# Mutating a minibinder against a discoidin domain-containing protein from Bacteroides thetaiotaomicron

Target: MKHSPPGNYLLPVSLGGLSGQGDASINIDKETVANYFVIKQGGPINRDHWTVTANTEEKTGEVSAAYPHNGQTISLIDGEINTFWHSKWQGGEVAPPYEIILDMGKENSVSQLGLIARQNALTSMNLEIYAGDDGETWNLIGKYFFDGSIKTEQMVPVKACDARWIRIYIPTLGSGSSVGHLAEIYVYGTDK

Starting binder: QSFLNMSGFFTEEEIRQNLTQILKKAGVTDVERIESLVDRFAEKVEQDGGKDDFYDILQKVLNE

Folding the sequences together gives this model.
Amino acid sequence: MKHSPPGNYLLPVSLGGLSGQGDASINIDKETVANYFVIKQGGPINRDHWTVTANTEEKTGEVSAAYPHNGQTISLIDGEINTFWHSKWQGGEVAPPYEIILDMGKENSVSQLGLIARQNALTSMNLEIYAGDDGETWNLIGKYFFDGSIKTEQMVPVKACDARWIRIYIPTLGSGSSVGHLAEIYVYGTDK
Amino acid sequence: QSFLNMSGFFTEEEIRQNLTQILKKAGVTDVERIESLVDRFAEKVEQDGGKDDFYDILQKVLNE
Repeated sequence: MKHSPPGNYLLPVSLGGLSGQGDASINIDKETVANYFVIKQGGPINRDHWTVTANTEEKTGEVSAAYPHNGQTISLIDGEINTFWHSKWQGGEVAPPYEIILDMGKENSVSQLGLIARQNALTSMNLEIYAGDDGETWNLIGKYFFDGSIKTEQMVPVKACDARWIRIYIPTLGSGSSVGHLAEIYVYGTDK
Repeated sequence: QSFLNMSGFFTEEEIRQNLTQILKKAGVTDVERIESLVDRFAEKVEQDGGKDDFYDILQKVLNE
């Protein structure tokens, strides 16, 4: 036999024995690693005095005994990763645009947002981030594609500014998404 | 900035959670395989001491 098929096929399959695949076949590029390892700038601003509203929310359809406010906009700032704001869906799903308005109660220096997806479902969203001082007039400070498949905190870069108000405007959804949901909003910078 | 390996900027839990999500996104579904890769990655990040970026460390783990 000019060559042995077993000998030719057994040479060096690193870590392939359990799955039949070597780990070298896993394709992960630099951009993917970069998207998950974003250095936080400043610290999370204290959320105790925040208020948050949205132009649509599911007030009752996501409620459970463990999470009696689930689906409601307050879930965005309740510190519980297993709760989420959800756009209204009882009686008919409400389509974008969605709008979430956050009042931090005072002016802060702002450099990033931190957003956490709903943990048990996927919605990708095209975001426009605005800052304001009065809750009525807005300056665009960033645009970001929120990838709902990423379940760790996504750091959203914004133009550094001083602001009391943050508006998260969601004009459109990613391909295959039909509703809005989000678990947590953090704002990074410094308390003024 | 995401290419900088600054182990002082991320907790071990963040490092483990992030790689777990990266592997799932790349199509790895076997829990034991994910845990093995995550354990080896976290160990190499600690041993590296901030010299290499996380992408390079990950390639080393994948090519073991």

All structures and binding effects here were predicted by a model, so experiments might tell a different story.

## Ile22→Leu/Leu62→Ala

Ile22→Leu/Leu62→Ala was inferior to the starting design by the score. In the binder's second helix, Ile22 had packed against the target's Ile28, Thr32, Tyr36 and Phe37, while Leu62 in the fourth lay against target Asp23 and Ile26. The variant could not be placed reliably, so reshaping one hydrophobic anchor while shortening another may have disrupted the fit.

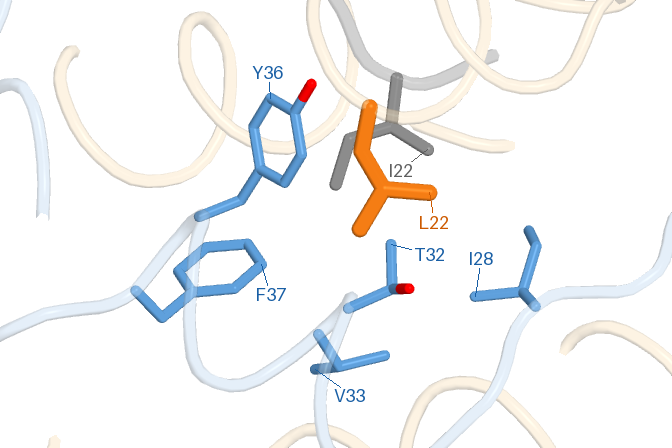
Ile22→Leu near target Ile28, Thr32, Val33, Tyr36 and Phe37, with the old side chain gray, the new one orange and target residues blue. These views use one predicted model apiece and draw its polar contacts as dashes; the text follows the consensus of the predictions, so the two can differ.

## Lys24→Arg/Lys25→Ile

Lys24→Arg/Lys25→Ile proved far superior by the score and was carried forward. In the second helix, Lys24 had lacked a steady partner, whereas arginine rested on the target's Phe145. Ile25 gave up lysine's salt bridge to target Asp147, kept Tyr36 and added Lys143 and Tyr144. The binder's Gln21 also reached target Tyr144 and Phe145, hydrogen-bonding to the latter's backbone. Covering this aromatic strand probably outweighed the lost polar contacts, though neither mutation was tested alone.

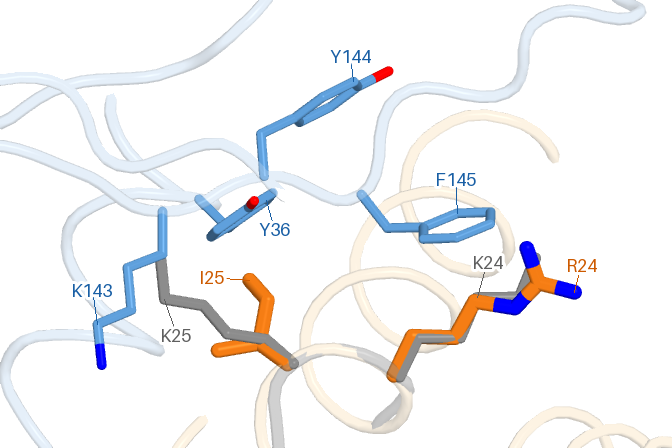
Lys24→Arg/Lys25→Ile beside target Tyr36, Lys143, Tyr144 and Phe145, with the old binder overlaid on the new pose.

## Phe9→Tyr/Asn18→Arg

The score rated Phe9→Tyr/Asn18→Arg far inferior to the best design so far. Tyr9, in the first helix, still touched the target's Ile39. Arg18 preserved asparagine's hydrogen bond to the backbone of target Tyr36 but stopped packing against that residue. Such modest changes hardly explained the size of the drop.

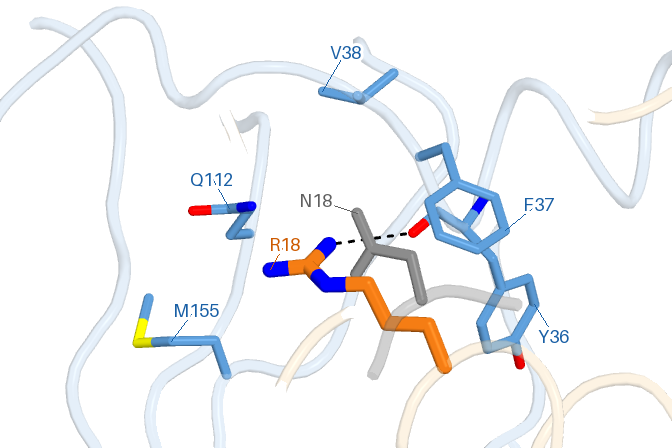
Asn18→Arg with target Tyr36, Phe37, Val38, Gln112 and Met155.

## Leu23→Tyr/Tyr55→Phe

With Leu23→Tyr/Tyr55→Phe, the score was inferior. Binder position 23 only grazed the target either way. Without its hydroxyl, residue 55 in the fourth helix traded target Asp29 and Val33 for Ile28, keeping Lys30. The binder shifted, and its Arg33 lost a hydrogen bond to the backbone of target Gly22. Tyrosine may have suited this partly charged patch better.

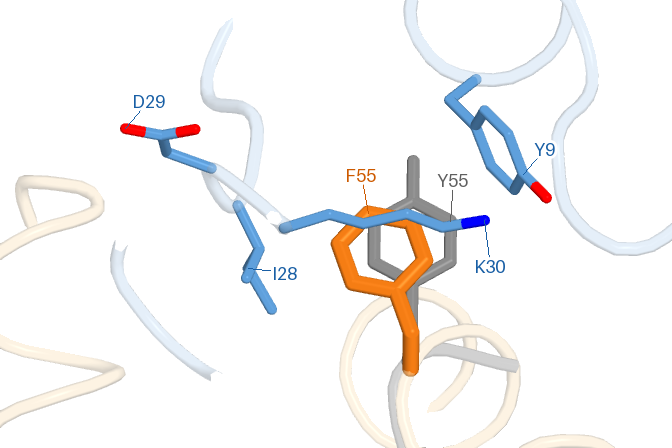
Tyr55→Phe near target Tyr9, Ile28, Asp29 and Lys30, with the old binder overlaid on the new pose.

## Phe10→Tyr/Leu62→Val

Phe10→Tyr/Leu62→Val came out inferior by the score. Tyr10, in a binder loop, gained hydrogen bonds to the backbone of target Phe37 and Val38 but no longer packed on Val38. The shorter Val62 lost target Asp23 and the main-chain hydrogen bond to Ala24, and the pose moved. As with alanine earlier, leucine's reach may have been missed.

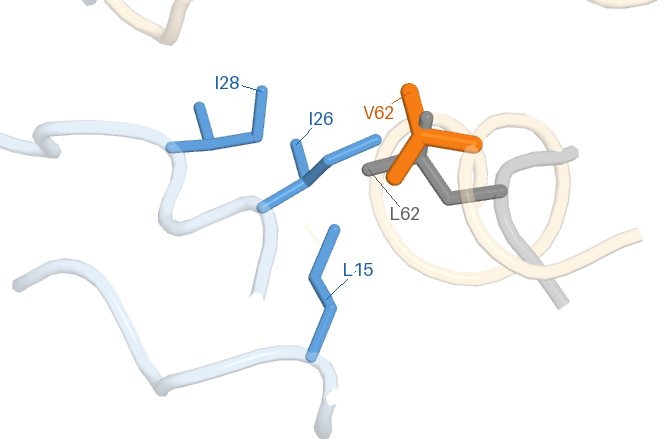
Leu62→Val near target Leu15, Ile26 and Ile28, with the old binder overlaid on the new pose.

## Gln21→Arg/Arg24→Lys

Gln21→Arg/Arg24→Lys left the design far inferior by the score. Arg21 reached toward the target's Asp147, Ile150 and Gln154, abandoning glutamine's packing and backbone hydrogen bond at Phe145. Lys24 also left that ring, and in the shifted pose the binder's Ile25 lost target Lys143 and Tyr144. The new contacts apparently could not replace close packing along the strand.

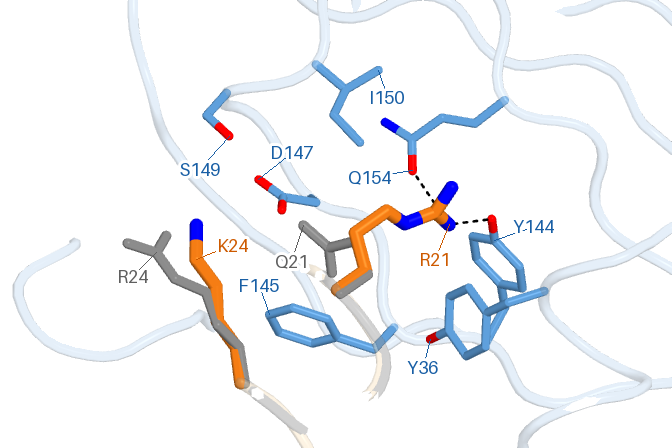
Gln21→Arg/Arg24→Lys near target Tyr36, Tyr144, Phe145, Asp147 and Gln154, with the old binder overlaid on the new pose.

## Met6→Glu/Ile25→Ala

By the score, Met6→Glu/Ile25→Ala was far inferior. Glu6, in the first helix, lost methionine's contact with the target's Ile39. Ala25 only brushed target Tyr36 and no longer reached Lys143 or Tyr144. Both mutations removed hydrophobic packing, and either could have driven the decline.

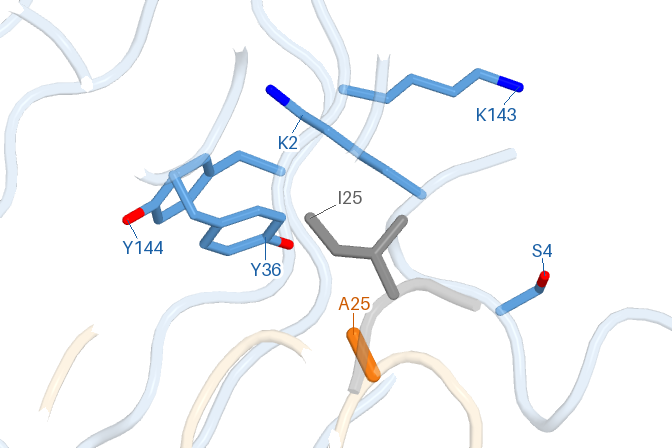
Ile25→Ala with target Lys2, Ser4, Tyr36, Lys143 and Tyr144.

## Phe9→Ile/Asp53→Glu

Phe9→Ile/Asp53→Glu earned a superior score and became the best design so far. Ile9 packed on the target's Ile39 as phenylalanine had, and the binder's Phe10 regained contact there. Glu53, in a loop, lost aspartate's salt bridge to target Lys30. A smaller residue 9 may have let its neighbor settle, but the contacts gave no firm explanation.

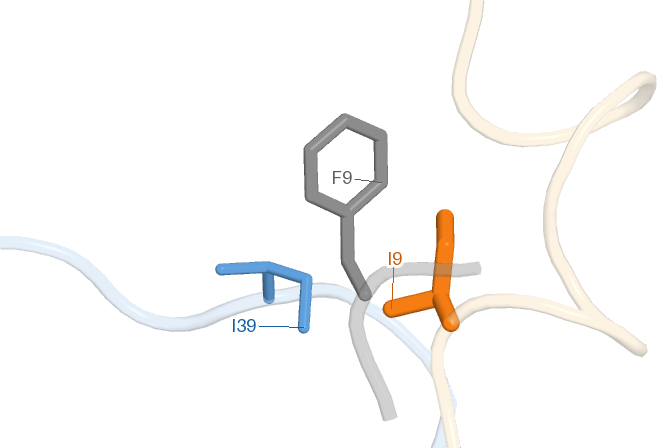
Phe9→Ile beside target Ile39.

## Glu14→Gln/Leu19→Met

The Glu14→Gln/Leu19→Met variant was inferior by the score. Position 14 had no steady target contact before or after. Unlike leucine, Met19 reached from the second helix to the target's Phe37, but the binder's Phe41 lost that ring and the pose shifted, suggesting an exchange of contacts with little to gain.

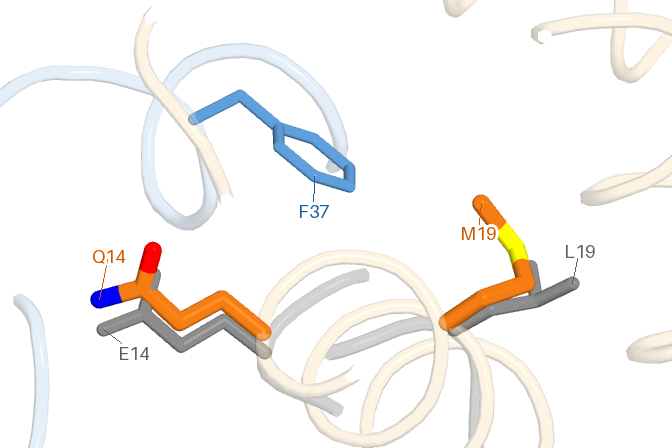
Glu14→Gln/Leu19→Met, with target Phe37 drawn.

## Ile15→Val/Leu19→Met

Ile15→Val/Leu19→Met left the score essentially unchanged, and neither mutation was kept. Val15, like isoleucine, packed against the target's Phe37, and Met19 again took over from binder Phe41 there. Methionine was thus tolerated in this pairing, perhaps because the ring stayed surrounded by nonpolar side chains.

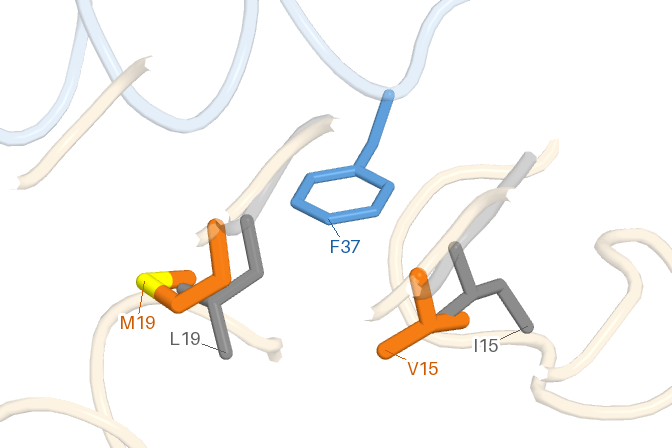
Ile15→Val/Leu19→Met around target Phe37.

## Ile15→His/Leu37→Gly

A far inferior score followed Ile15→His/Leu37→Gly. The more polar His15 still touched the target's Phe37, but Gly37 lost leucine's packing on target Asp23. The pose changed, breaking the salt bridge from binder Arg33 to that aspartate. Glycine favors flexibility and may have loosened the third helix.

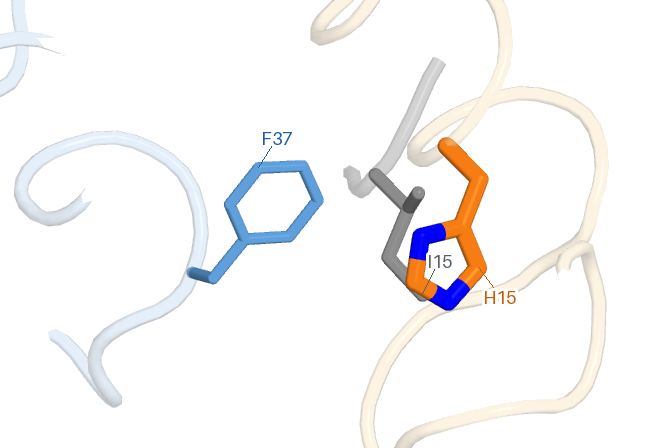
Ile15→His beside target Phe37.

## Phe3→Tyr/Glu14→Gln

Phe3→Tyr/Glu14→Gln scored about level with the best design so far and was set aside. Tyr3, in the first helix, touched the target's Ala34, where phenylalanine no longer had steady contact, and Gln14 stayed unengaged. Binder Glu53 formed a salt bridge with target Lys30, but these additions brought no evident benefit.

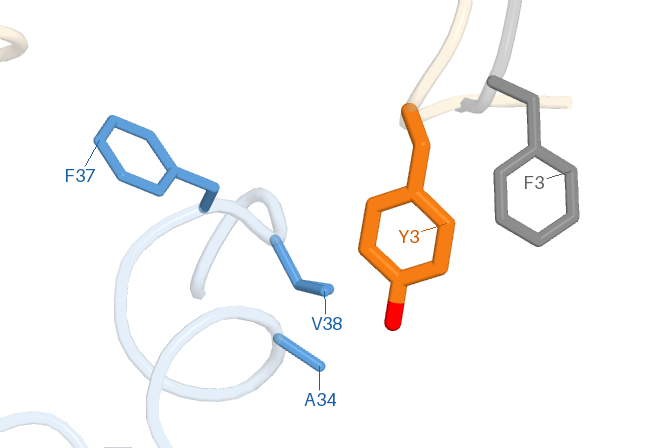
Phe3→Tyr near target Ala34, Phe37 and Val38, with the old binder overlaid on the new pose.

## Phe10→Tyr/Leu23→Lys

Phe10→Tyr/Leu23→Lys was far inferior by the score. Binder Phe10 had covered the target's Phe37, Val38 and Ile39, while Leu23 had grazed Ile26 and Ile28. No trustworthy pose emerged, so any reason was speculative: added polarity may have suited these greasy patches poorly.

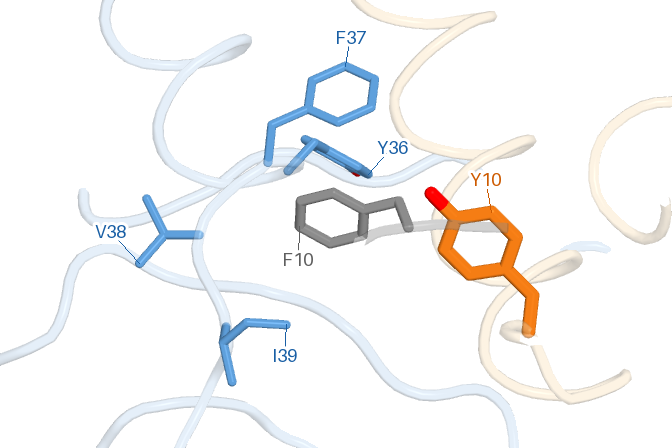
Phe10→Tyr near target Tyr36, Phe37, Val38 and Ile39, with the variant overlaid on the earlier design's pose.

## Asn18→Lys/Glu64→Ser

The score placed Asn18→Lys/Glu64→Ser as far inferior. Lys18 retained asparagine's contacts with the target's Tyr36 and Phe37, and terminal Ser64 lost only a glancing touch on target Ser19 and Gly20. Binder Phe10, however, slipped off target Val38 and Ile39. Given the earlier arginine variant, a long, charged residue 18 may have been unwelcome, though its own contacts did not show why.

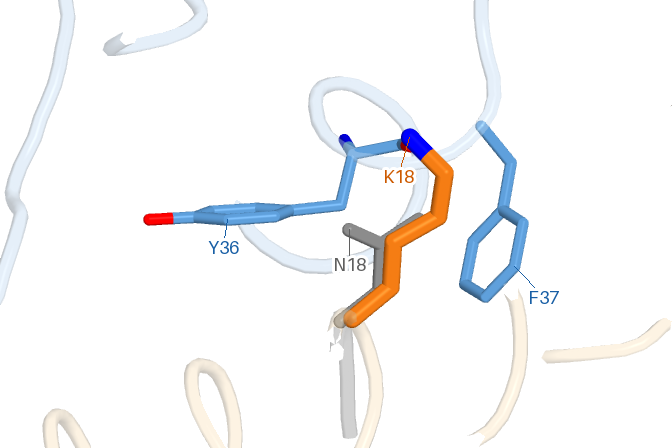
Asn18→Lys beside target Tyr36 and Phe37.

## Met6→Tyr/Gln21→Glu

Met6→Tyr/Gln21→Glu gave a far inferior score. Tyr6 reached the target's Ile39, which methionine no longer held, but Glu21 kept only target Tyr36, losing Tyr144 and Phe145. The binder shifted, and its Arg24 also left Phe145. Glutamate lacks glutamine's hydrogen-bond donor, which may explain the lost backbone bond.

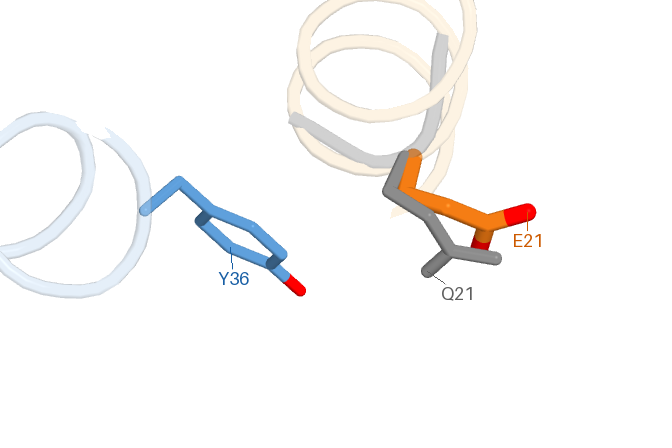
Gln21→Glu beside target Tyr36, with the old binder overlaid on the new pose.

## What the predictions favor

The best design overall combined Phe9→Ile/Lys24→Arg/Lys25→Ile/Asp53→Glu. It was far superior to the start by the score, with a confidently predicted interface.

Final binder: QSFLNMSGIFTEEEIRQNLTQILRIAGVTDVERIESLVDRFAEKVEQDGGKDEFYDILQKVLNE

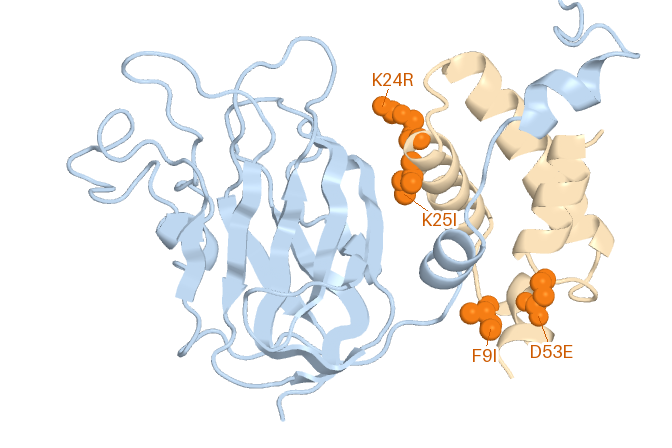
The final complex, with the target pale blue, the binder pale orange and mutated side chains as orange spheres.

Because mutations came in pairs, individual preferences remained inferences. The predictions favored a second helix spanning the target's Tyr36 and its Lys143–Phe145 strand, with neutral amides at binder positions 18 and 21 to hydrogen-bond to the backbone, arginine at 24 and isoleucine at 22 and 25.

The target's Phe37–Ile39 loop suited nonpolar partners: binder Ile9, Phe10, isoleucine or valine at 15, Phe41 and Phe54. Around target Asp23, Ile26 and Ile28, the favored design placed Arg33 and Arg40 for salt bridges and leucines at 37, 58 and 62 for packing, with its Tyr55 against target Lys30 and Val33.

The modelled results argued against charges at binder positions 18 and 21, tyrosine at 10, shorter side chains at 25, 37 and 62, and extra contacts that came at the expense of the target's aromatic strand.